Reading a nanobody interface with a Rhizobium MurR/RpiR regulator

The target is a MurR/RpiR family transcriptional regulator from Rhizobium, possibly a single domain of it: MDMIDIERSARPTTIKDLKGLVVSRTVVLPDQLKKVAQFAFERPEEMAFGTIKSISVSCGVAPQTVLRLAHAFGFNGFRDFKALFRAHLRNM

The starting binder is a 117-residue nanobody: QVQLQESGGGLVQAGGSLRLSCAASGSISSIKNMGWYRQAPGKQRELVAVILGSFTYYADSVKGRFTISRDNAKNTVYLQMDSLRPEDTAVYYCNAKHRDDDDLEYWGQGTQVTVSS

In silico complex, binder last:
Amino acid sequence: MDMIDIERSARPTTIKDLKGLVVSRTVVLPDQLKKVAQFAFERPEEMAFGTIKSISVSCGVAPQTVLRLAHAFGFNGFRDFKALFRAHLRNM
Amino acid sequence: QVQLQESGGGLVQAGGSLRLSCAASGSISSIKNMGWYRQAPGKQRELVAVILGSFTYYADSVKGRFTISRDNAKNTVYLQMDSLRPEDTAVYYCNAKHRDDDDLEYWGQGTQVTVSS
């Protein structure tokens, strides 16, 4: 197993992991991405069941900014990022 | 594609009960999950309840009073609303999310629920 495979297996799986990445400054979010991240942490149900369009409207950002947040946390797309929030709700 | 038809709304006194129904037709196999939203006058639409497989979710304001359920044979989702309060007054909308497209969803036309004190 090479170093690239190890890094990919360390993808965040919980909201706690996401918050940890921000607090530790492992991921540094510009202001527009910070708006989406705060919304996601405050309204996980809206992330789990919303659309890129509805989330972008709620946050006051462009739809592309929602996708950029997923990429900033190491996800390939919104579908996989969204699944983290669905898993969170399932474990509540 | 997918059509959603709500029914069961009406006028009820506080403390009463109503059961909303949402019958789905068309491309049913393309539906991932279904749920209920509501919108009171002058307020933003808010999520009330979702059913996804065996998993259910409820907004804090309705938890313990509302129950979402599904009859797969009838392709129908229900919202049993008990211990109704005047603040539950709203238009209730059925919603369905597409299985394979994160931005594709379907809405019903809405059904009015009015709870008098």
């Amino acid at each position: 197993m090479d170093m690239i495979d190890i890094e990919r297996s360390a993808r965040p799986t919980t909201i706690k992991d996401l918050k940890g990445l921000v607090v530790s400054r492992t991921v540094v979010l510009p202001d527009q991405l910070k708006k989406v991240a705060q919304f996601a942490f405050e309204r996980p149900e809206e992330m789990a069941f919303g659309t890129i369009k509805s989330i972008s409207v709620s946050c006051g950002v462009a739809p592309q900014t929602v996708l950029r947040l997923a990429h900033a946390f190491g996800f390939n797309g919104f579908r996989d990022f969204k699944a983290l929030f669905r898993a969170h709700l399932r474990n509540m | 594609q997918v059509q959603l038809q709500e029914s069961g709304g009406g006028l009820v006194q506080a403390g009463g009960s109503l059961r909303l129904s949402c019958a789905a037709s068309g491309s049913i196999s393309s539906i991932k999950n279904m749920g209920w939203y509501r919108q009171a006058p002058g307020k933003q639409r808010e999520l009330v309840a979702v059913i996804l497989g065996s998993f259910t979710y409820y907004a804090d304001s309705v938890k313990g009073r509302f129950t979402i359920s599904r009859d797969n044979a009838k392709n129908t989702v229900y919202l049993q609303m008990d211990s109704l309060r005047p603040e539950d007054t709203a238009v209730y909308y059925c919603n369905a999310k597409h299985r394979d497209d994160d931005d594709l969803e379907y809405w019903g036309q809405g059904t009015q629920v009015t709870v008098s004190s």

The site is mostly helical. It includes target E45, E46, F49, I52 and K53, a later stretch with F78, R79, K82, R86, L89 and R90, and the loop residues T51 and M92. Numbering runs sequentially along each chain, without an antibody numbering scheme. Every structure and outcome here comes from a prediction model, and none has been checked by a binding experiment.

In the starting design, binder L47 in the framework and V50 and Y57 in CDR2 gather around target F49, while binder F55 lies against target L89 and R90. From CDR3, K97 and D103 hydrogen-bond to the target backbone at F49 and I52, and D102 rests on target F78 and R79. K32 in CDR1 sits near the similarly charged target R86. Every swap below is in the binder, and each variant is built on and compared with the current lead, initially the starting design.

V50->P, in CDR2, is disfavored by the calculation. The valine packs against target F49, but with proline the model cannot place the binder confidently. Proline lacks a backbone NH and restricts the chain, so it may distort the strand that presents this part of the binding surface.

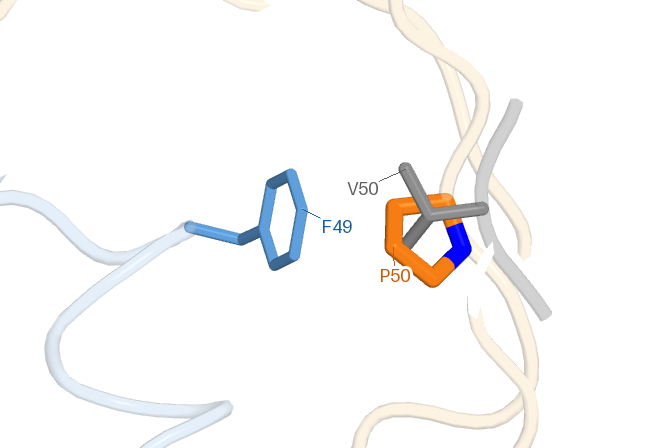
Binder V50->P beside target F49, with the old side chain in gray, the new one in orange and target residues in blue. Throughout, dashed lines are the polar contacts of just the one model drawn; only those that persist from model to model count as bonds in the text.

V50->E + Y57->K gives a large predicted loss. Both original CDR2 residues touch target F49, and the tyrosine also covers target E45 and L89. No reliable pose emerges for the variant. Putting charges against a largely nonpolar patch is probably costly, although the damage cannot be divided between the swaps.

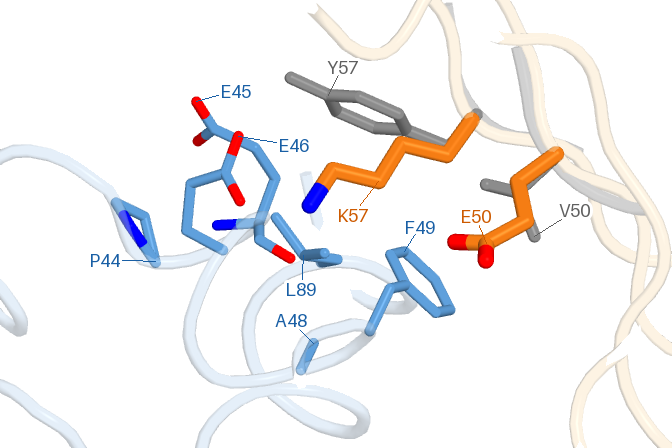
Binder V50->E + Y57->K, laid onto the earlier design's pose, near target E45, F49 and L89.

K97->R, in CDR3, is predicted to diminish binding sharply. Lysine donates a hydrogen bond to the backbone of target F49, whereas the arginine variant has no dependable placement. The charge is unchanged, which suggests that the broad, flat guanidinium group fits poorly where lysine's compact tip reaches the backbone.

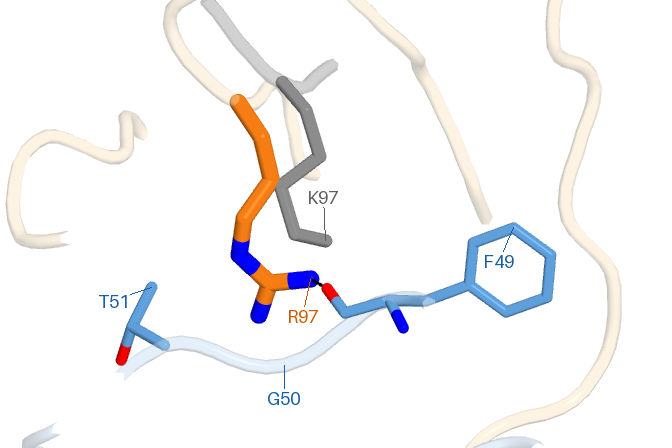
Binder K97->R with target F49, G50 and T51.

D103->Y leaves the prediction about level. This CDR3 position trades its hydrogen bond to the backbone of target I52 for packing against that residue. Meanwhile, binder D102 picks up packing and a backbone-to-backbone hydrogen bond with the same isoleucine. The new contacts plausibly offset the lost one, and the starting design stays the current lead.

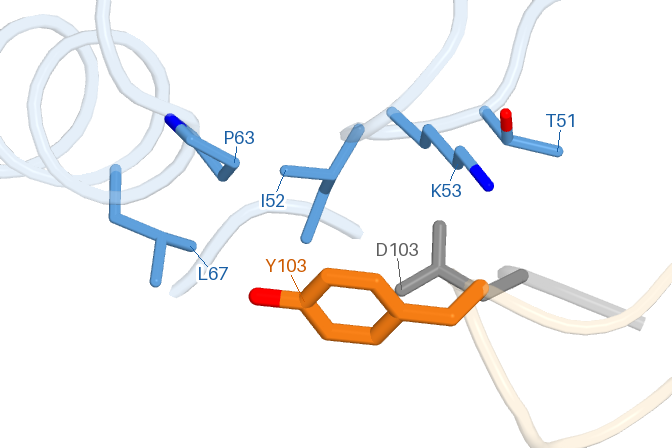
Binder D103->Y with target T51, I52 and K53.

E105->D, also in CDR3, makes a poorer predicted binder. The glutamate only grazes target T51, yet shortening it leaves the pose uncertain. So faint a contact does not explain the result.

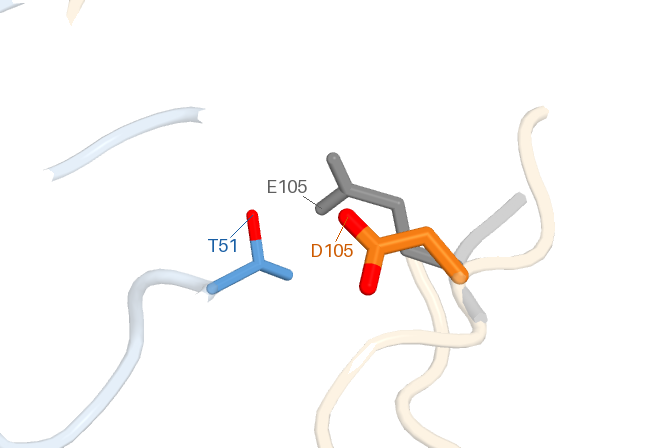
Binder E105->D near target T51.

Y57->L is strongly disfavored by the calculation. Tyrosine spans target E45, F49 and L89, and with leucine the model finds no convincing arrangement. Leucine is hydrophobic but shorter and branched, so the likely lesson is that this patch needs the breadth of a flat ring.

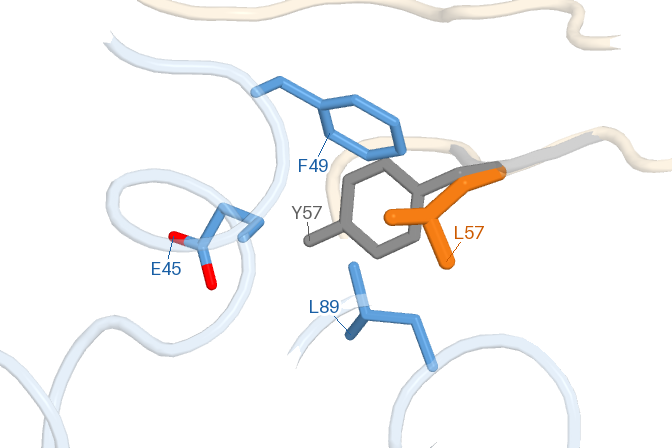
Binder Y57->L, laid onto the earlier design's pose, with target E45, F49 and L89.

D103->S brings a predicted loss. Aspartate hydrogen-bonds to the backbone of target I52, while the serine variant cannot be positioned with confidence. Serine may be too short to keep that bond and too small to compensate by packing, as tyrosine appears to do.

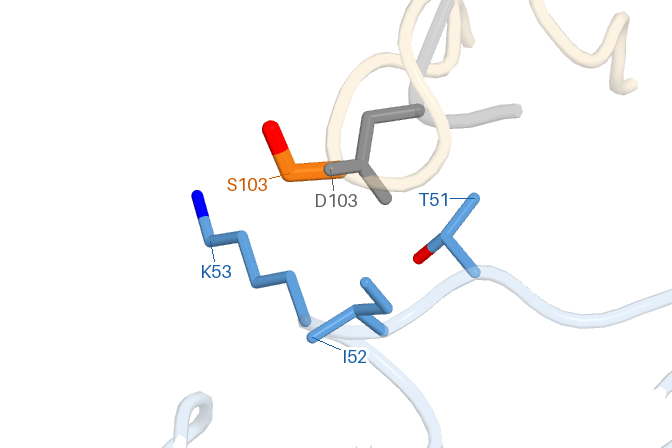
Binder D103->S with target T51, I52 and K53.

F55->S, in CDR2, is predicted to diminish binding greatly. The phenyl ring lies on target L89 and R90, and without it the pose becomes unreliable. A small hydroxyl side chain offers little surface to a leucine or to the long flank of an arginine.

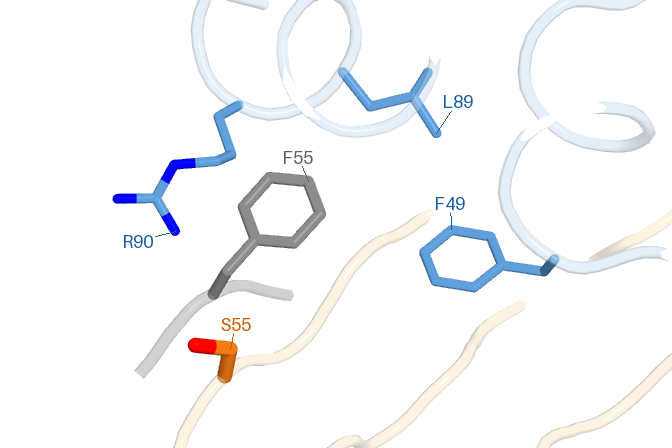
Binder F55->S with target F49, L89 and R90.

With F55->A, the predicted loss is large as well. The ring's packing on target L89 and R90 again gives way to an uncertain complex. Since nonpolar alanine fares like serine, missing bulk is a better explanation than added polarity.

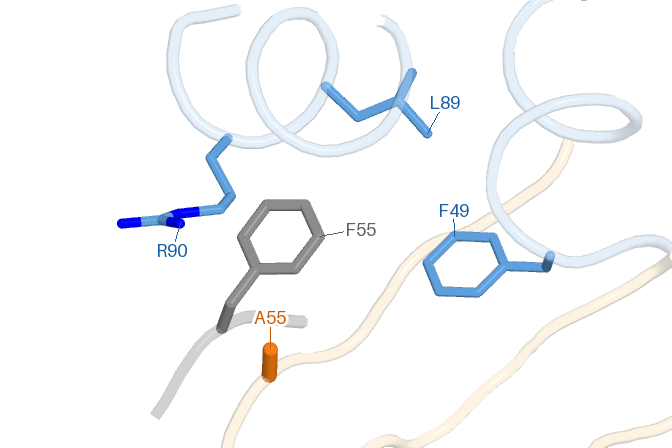
Binder F55->A with target F49, L89 and R90.

D103->E is favored by the calculation and becomes the current lead. Glutamate keeps the hydrogen bond to the backbone of target I52 and adds packing on target T51 and I52. Next door, binder D102 leaves target F78 and forms salt bridges with target K82 and R86. The extra methylene seems to let one side chain both bond and pack, while allowing the loop to settle nearer the target's positive charges.

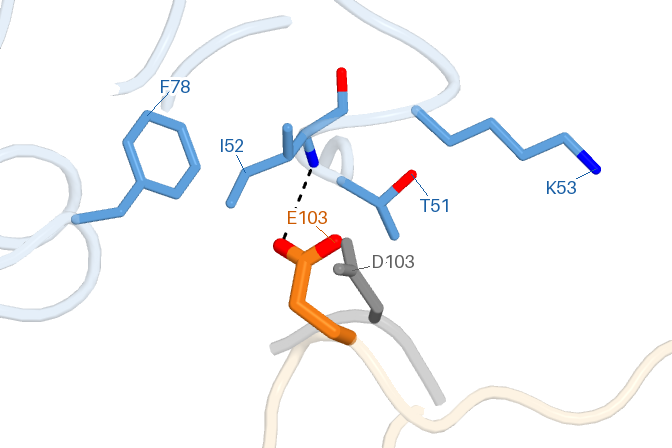
Binder D103->E with target T51, I52, K53 and F78.

K97->W makes a far poorer predicted binder. The lysine's hydrogen bond to the backbone of target F49 is at stake again, and the model yields no trustworthy pose. Both tryptophan and arginine carry bulky, planar groups, consistent with a space that suits a slender, flexible donor.

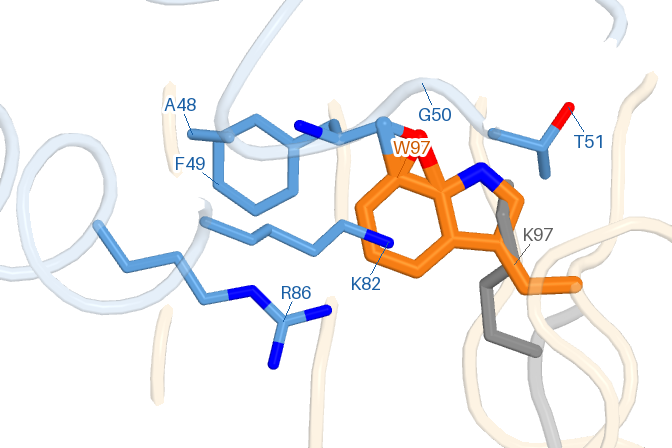
Binder K97->W with target F49, G50, T51, K82 and R86.

F55->M + E103->F produces a large predicted loss. Methionine touches target F49, L89 and R90, just as F55 does in the current lead. At binder position 103, phenylalanine still packs on target I52 but loses the backbone hydrogen bond and the contact with target T51. Binder D102 gives up its salt bridges and returns to target F78, binder L47 leaves target F49, and binder K97 gains packing on target G50 and T51. The lost polar contacts may matter, but tyrosine was tolerated at 103, and methionine cannot be cleared just because it touches the same residues.

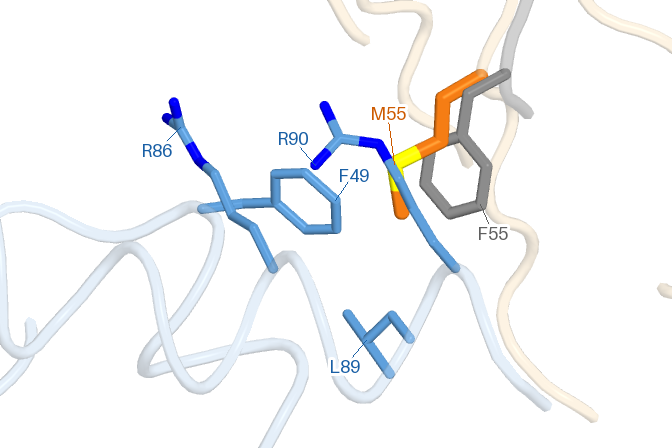
The binder F55->M swap with target F49, R86, L89 and R90.

N33->T, in CDR1, is predicted to boost binding and joins E103 in the current lead. Asparagine only brushes target F49 and R86, whereas threonine packs on F49, plausibly through its methyl group. Binder K32 is also no longer close to target R86, which may relieve repulsion. The gain comes even though binder Y57 loses its contact with target F49.

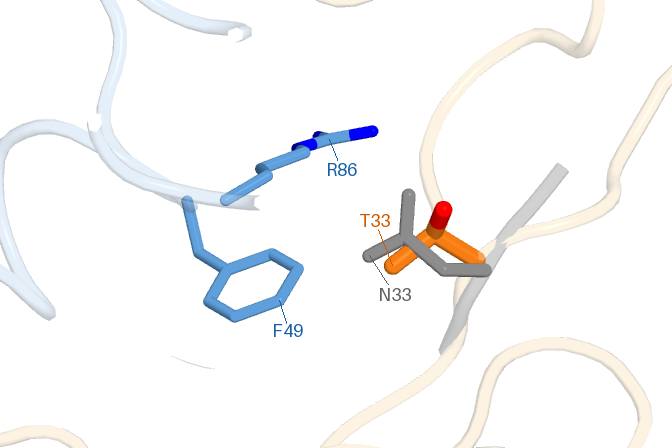
Binder N33->T with target F49 and R86.

L52->F, in CDR2, is disfavored by the calculation. Leucine makes only glancing contact with target R86 and R90, and phenylalanine does no more. The ring adds bulk without finding a partner, though the contacts give no clear cause for the loss.

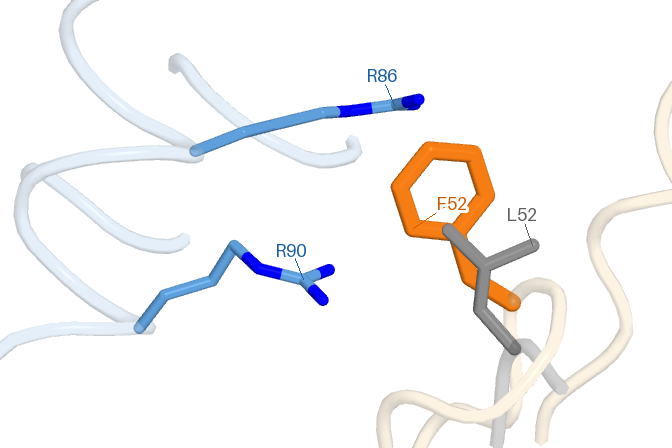
Binder L52->F near target R86 and R90.

T33->D + L52->F yields a predicted gain, and both swaps enter the current lead. Binder position 33 exchanges packing on target F49 for a salt bridge with target R86, and binder F52 now packs on target F49, R86, L89 and R90. Binder Y57 regains target F49, and binder D102 packs on target R79. There are costs: binder F55 lets go of target F49 and L89, binder Y37 loses a hydrogen bond to the backbone of target F49, and binder K32 is again near target R86.

The same ring was unhelpful with threonine at 33, so the aspartate changes the outcome, perhaps by holding target R86 where the ring can lie against it. Aspartate is not tested without the ring, so the gain belongs to the pair.

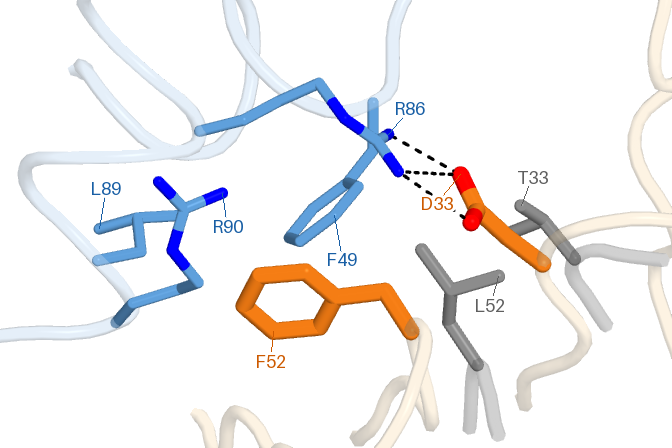
Binder T33->D + L52->F with target F49, R86, L89 and R90.

Y57->F makes no real difference to the prediction and is not kept. Phenylalanine covers target E45, F49 and L89 as tyrosine does. Set beside the earlier leucine variant, this suggests that the ring matters and its hydroxyl is dispensable.

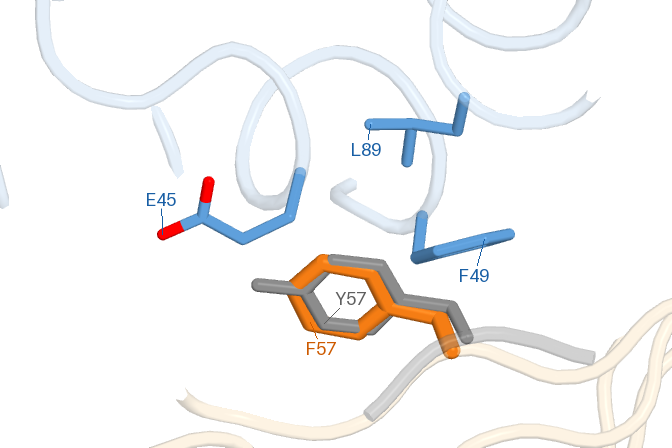
Binder Y57->F with target E45, F49 and L89.

For D101->Y + D102->L, in CDR3, the calculation is essentially indifferent. D101 only skims target R79, and tyrosine makes no lasting target contact. Leucine retains the packing of D102 on target R79 but cannot form its salt bridge. That bridge may be worth little, as is common for exposed ion pairs, or the swaps may offset each other. The current lead is unchanged.

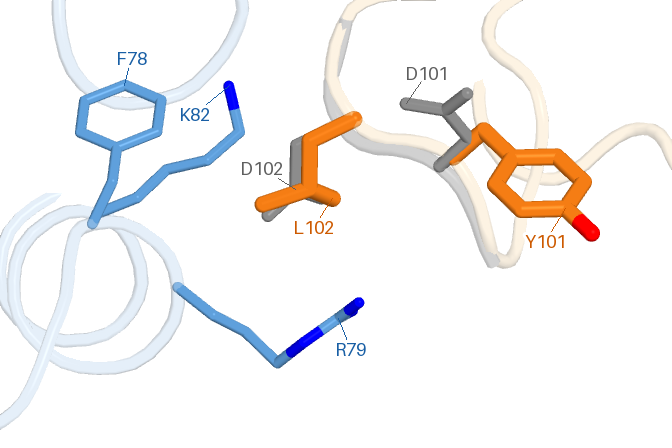
Binder D101->Y + D102->L with target F78, R79 and K82.

K32->G + Y57->F is neither a predicted gain nor a loss, and is also left behind. Glycine removes the positive charge near target R86 and has no steady contact of its own, while the ring at 57 keeps its partners. Since Y57->F alone is neutral, the repulsion appears mild here, unless glycine's flexibility cancels the benefit of removing it.

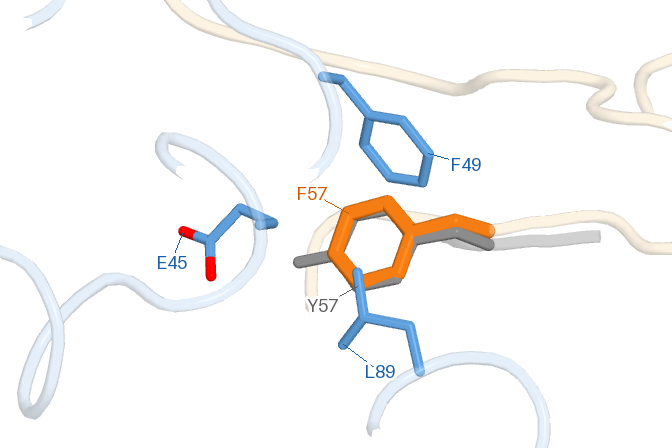
The binder Y57->F swap with target E45, F49 and L89.

F55->L + Y57->F is a poorer predicted binder than the current lead. Leucine still packs on target R90 and position 57 keeps its contacts, but binder F52 loses its packing on target R90. With Y57->F neutral by itself, leucine is the probable cause. The ring at 55 may help seat the arginine against F52 as well as touching it directly.

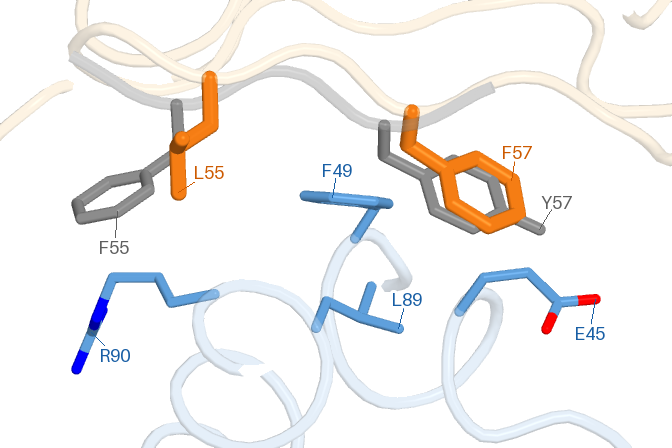
Binder F55->L + Y57->F with target E45, F49, L89 and R90.

The best design overall carries N33->D + L52->F + D103->E. It is a far better predicted binder than the start, and its interface is modelled with confidence. Its sequence is: QVQLQESGGGLVQAGGSLRLSCAASGSISSIKDMGWYRQAPGKQRELVAVIFGSFTYYADSVKGRFTISRDNAKNTVYLQMDSLRPEDTAVYYCNAKHRDDDELEYWGQGTQVTVSS

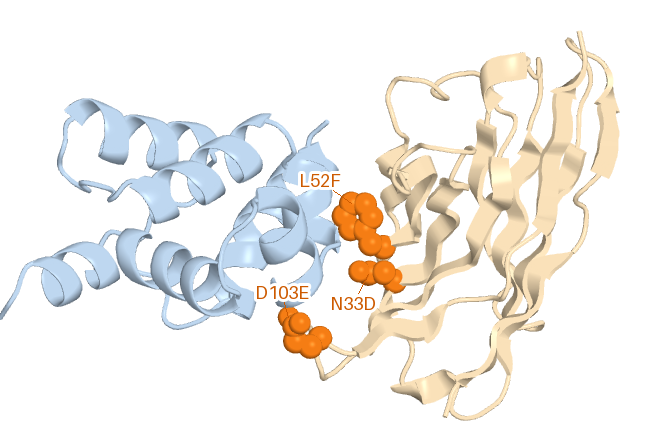
The whole final complex, with the target in pale blue, the binder in pale orange and the side chains that differ from the start as orange spheres.

For this target, the predictions favor a nonpolar, ring-rich surface over target F49, L89 and the flanks of R86 and R90. Binder L47 and V50 pack on target F49, position 57 takes tyrosine or phenylalanine, and position 55 does best with phenylalanine. Another phenylalanine at binder position 52 is favored in company with aspartate at 33, which pairs with target R86.

They also favor polar side chains that reach the target's backbone: lysine at binder position 97 for target F49, and glutamate at 103, which in the final model packs on target T51 and I52 and hydrogen-bonds to the backbone of I52 and K53. Binder R99, D100 and D102 meet target R79, although positions 101 and 102 appear tolerant, as does 32. The changes to avoid are proline at binder position 50, charges at 50 and 57 together, loss of the ring at 55 or 57, bulky replacements at 97, serine at 103 and aspartate at 105.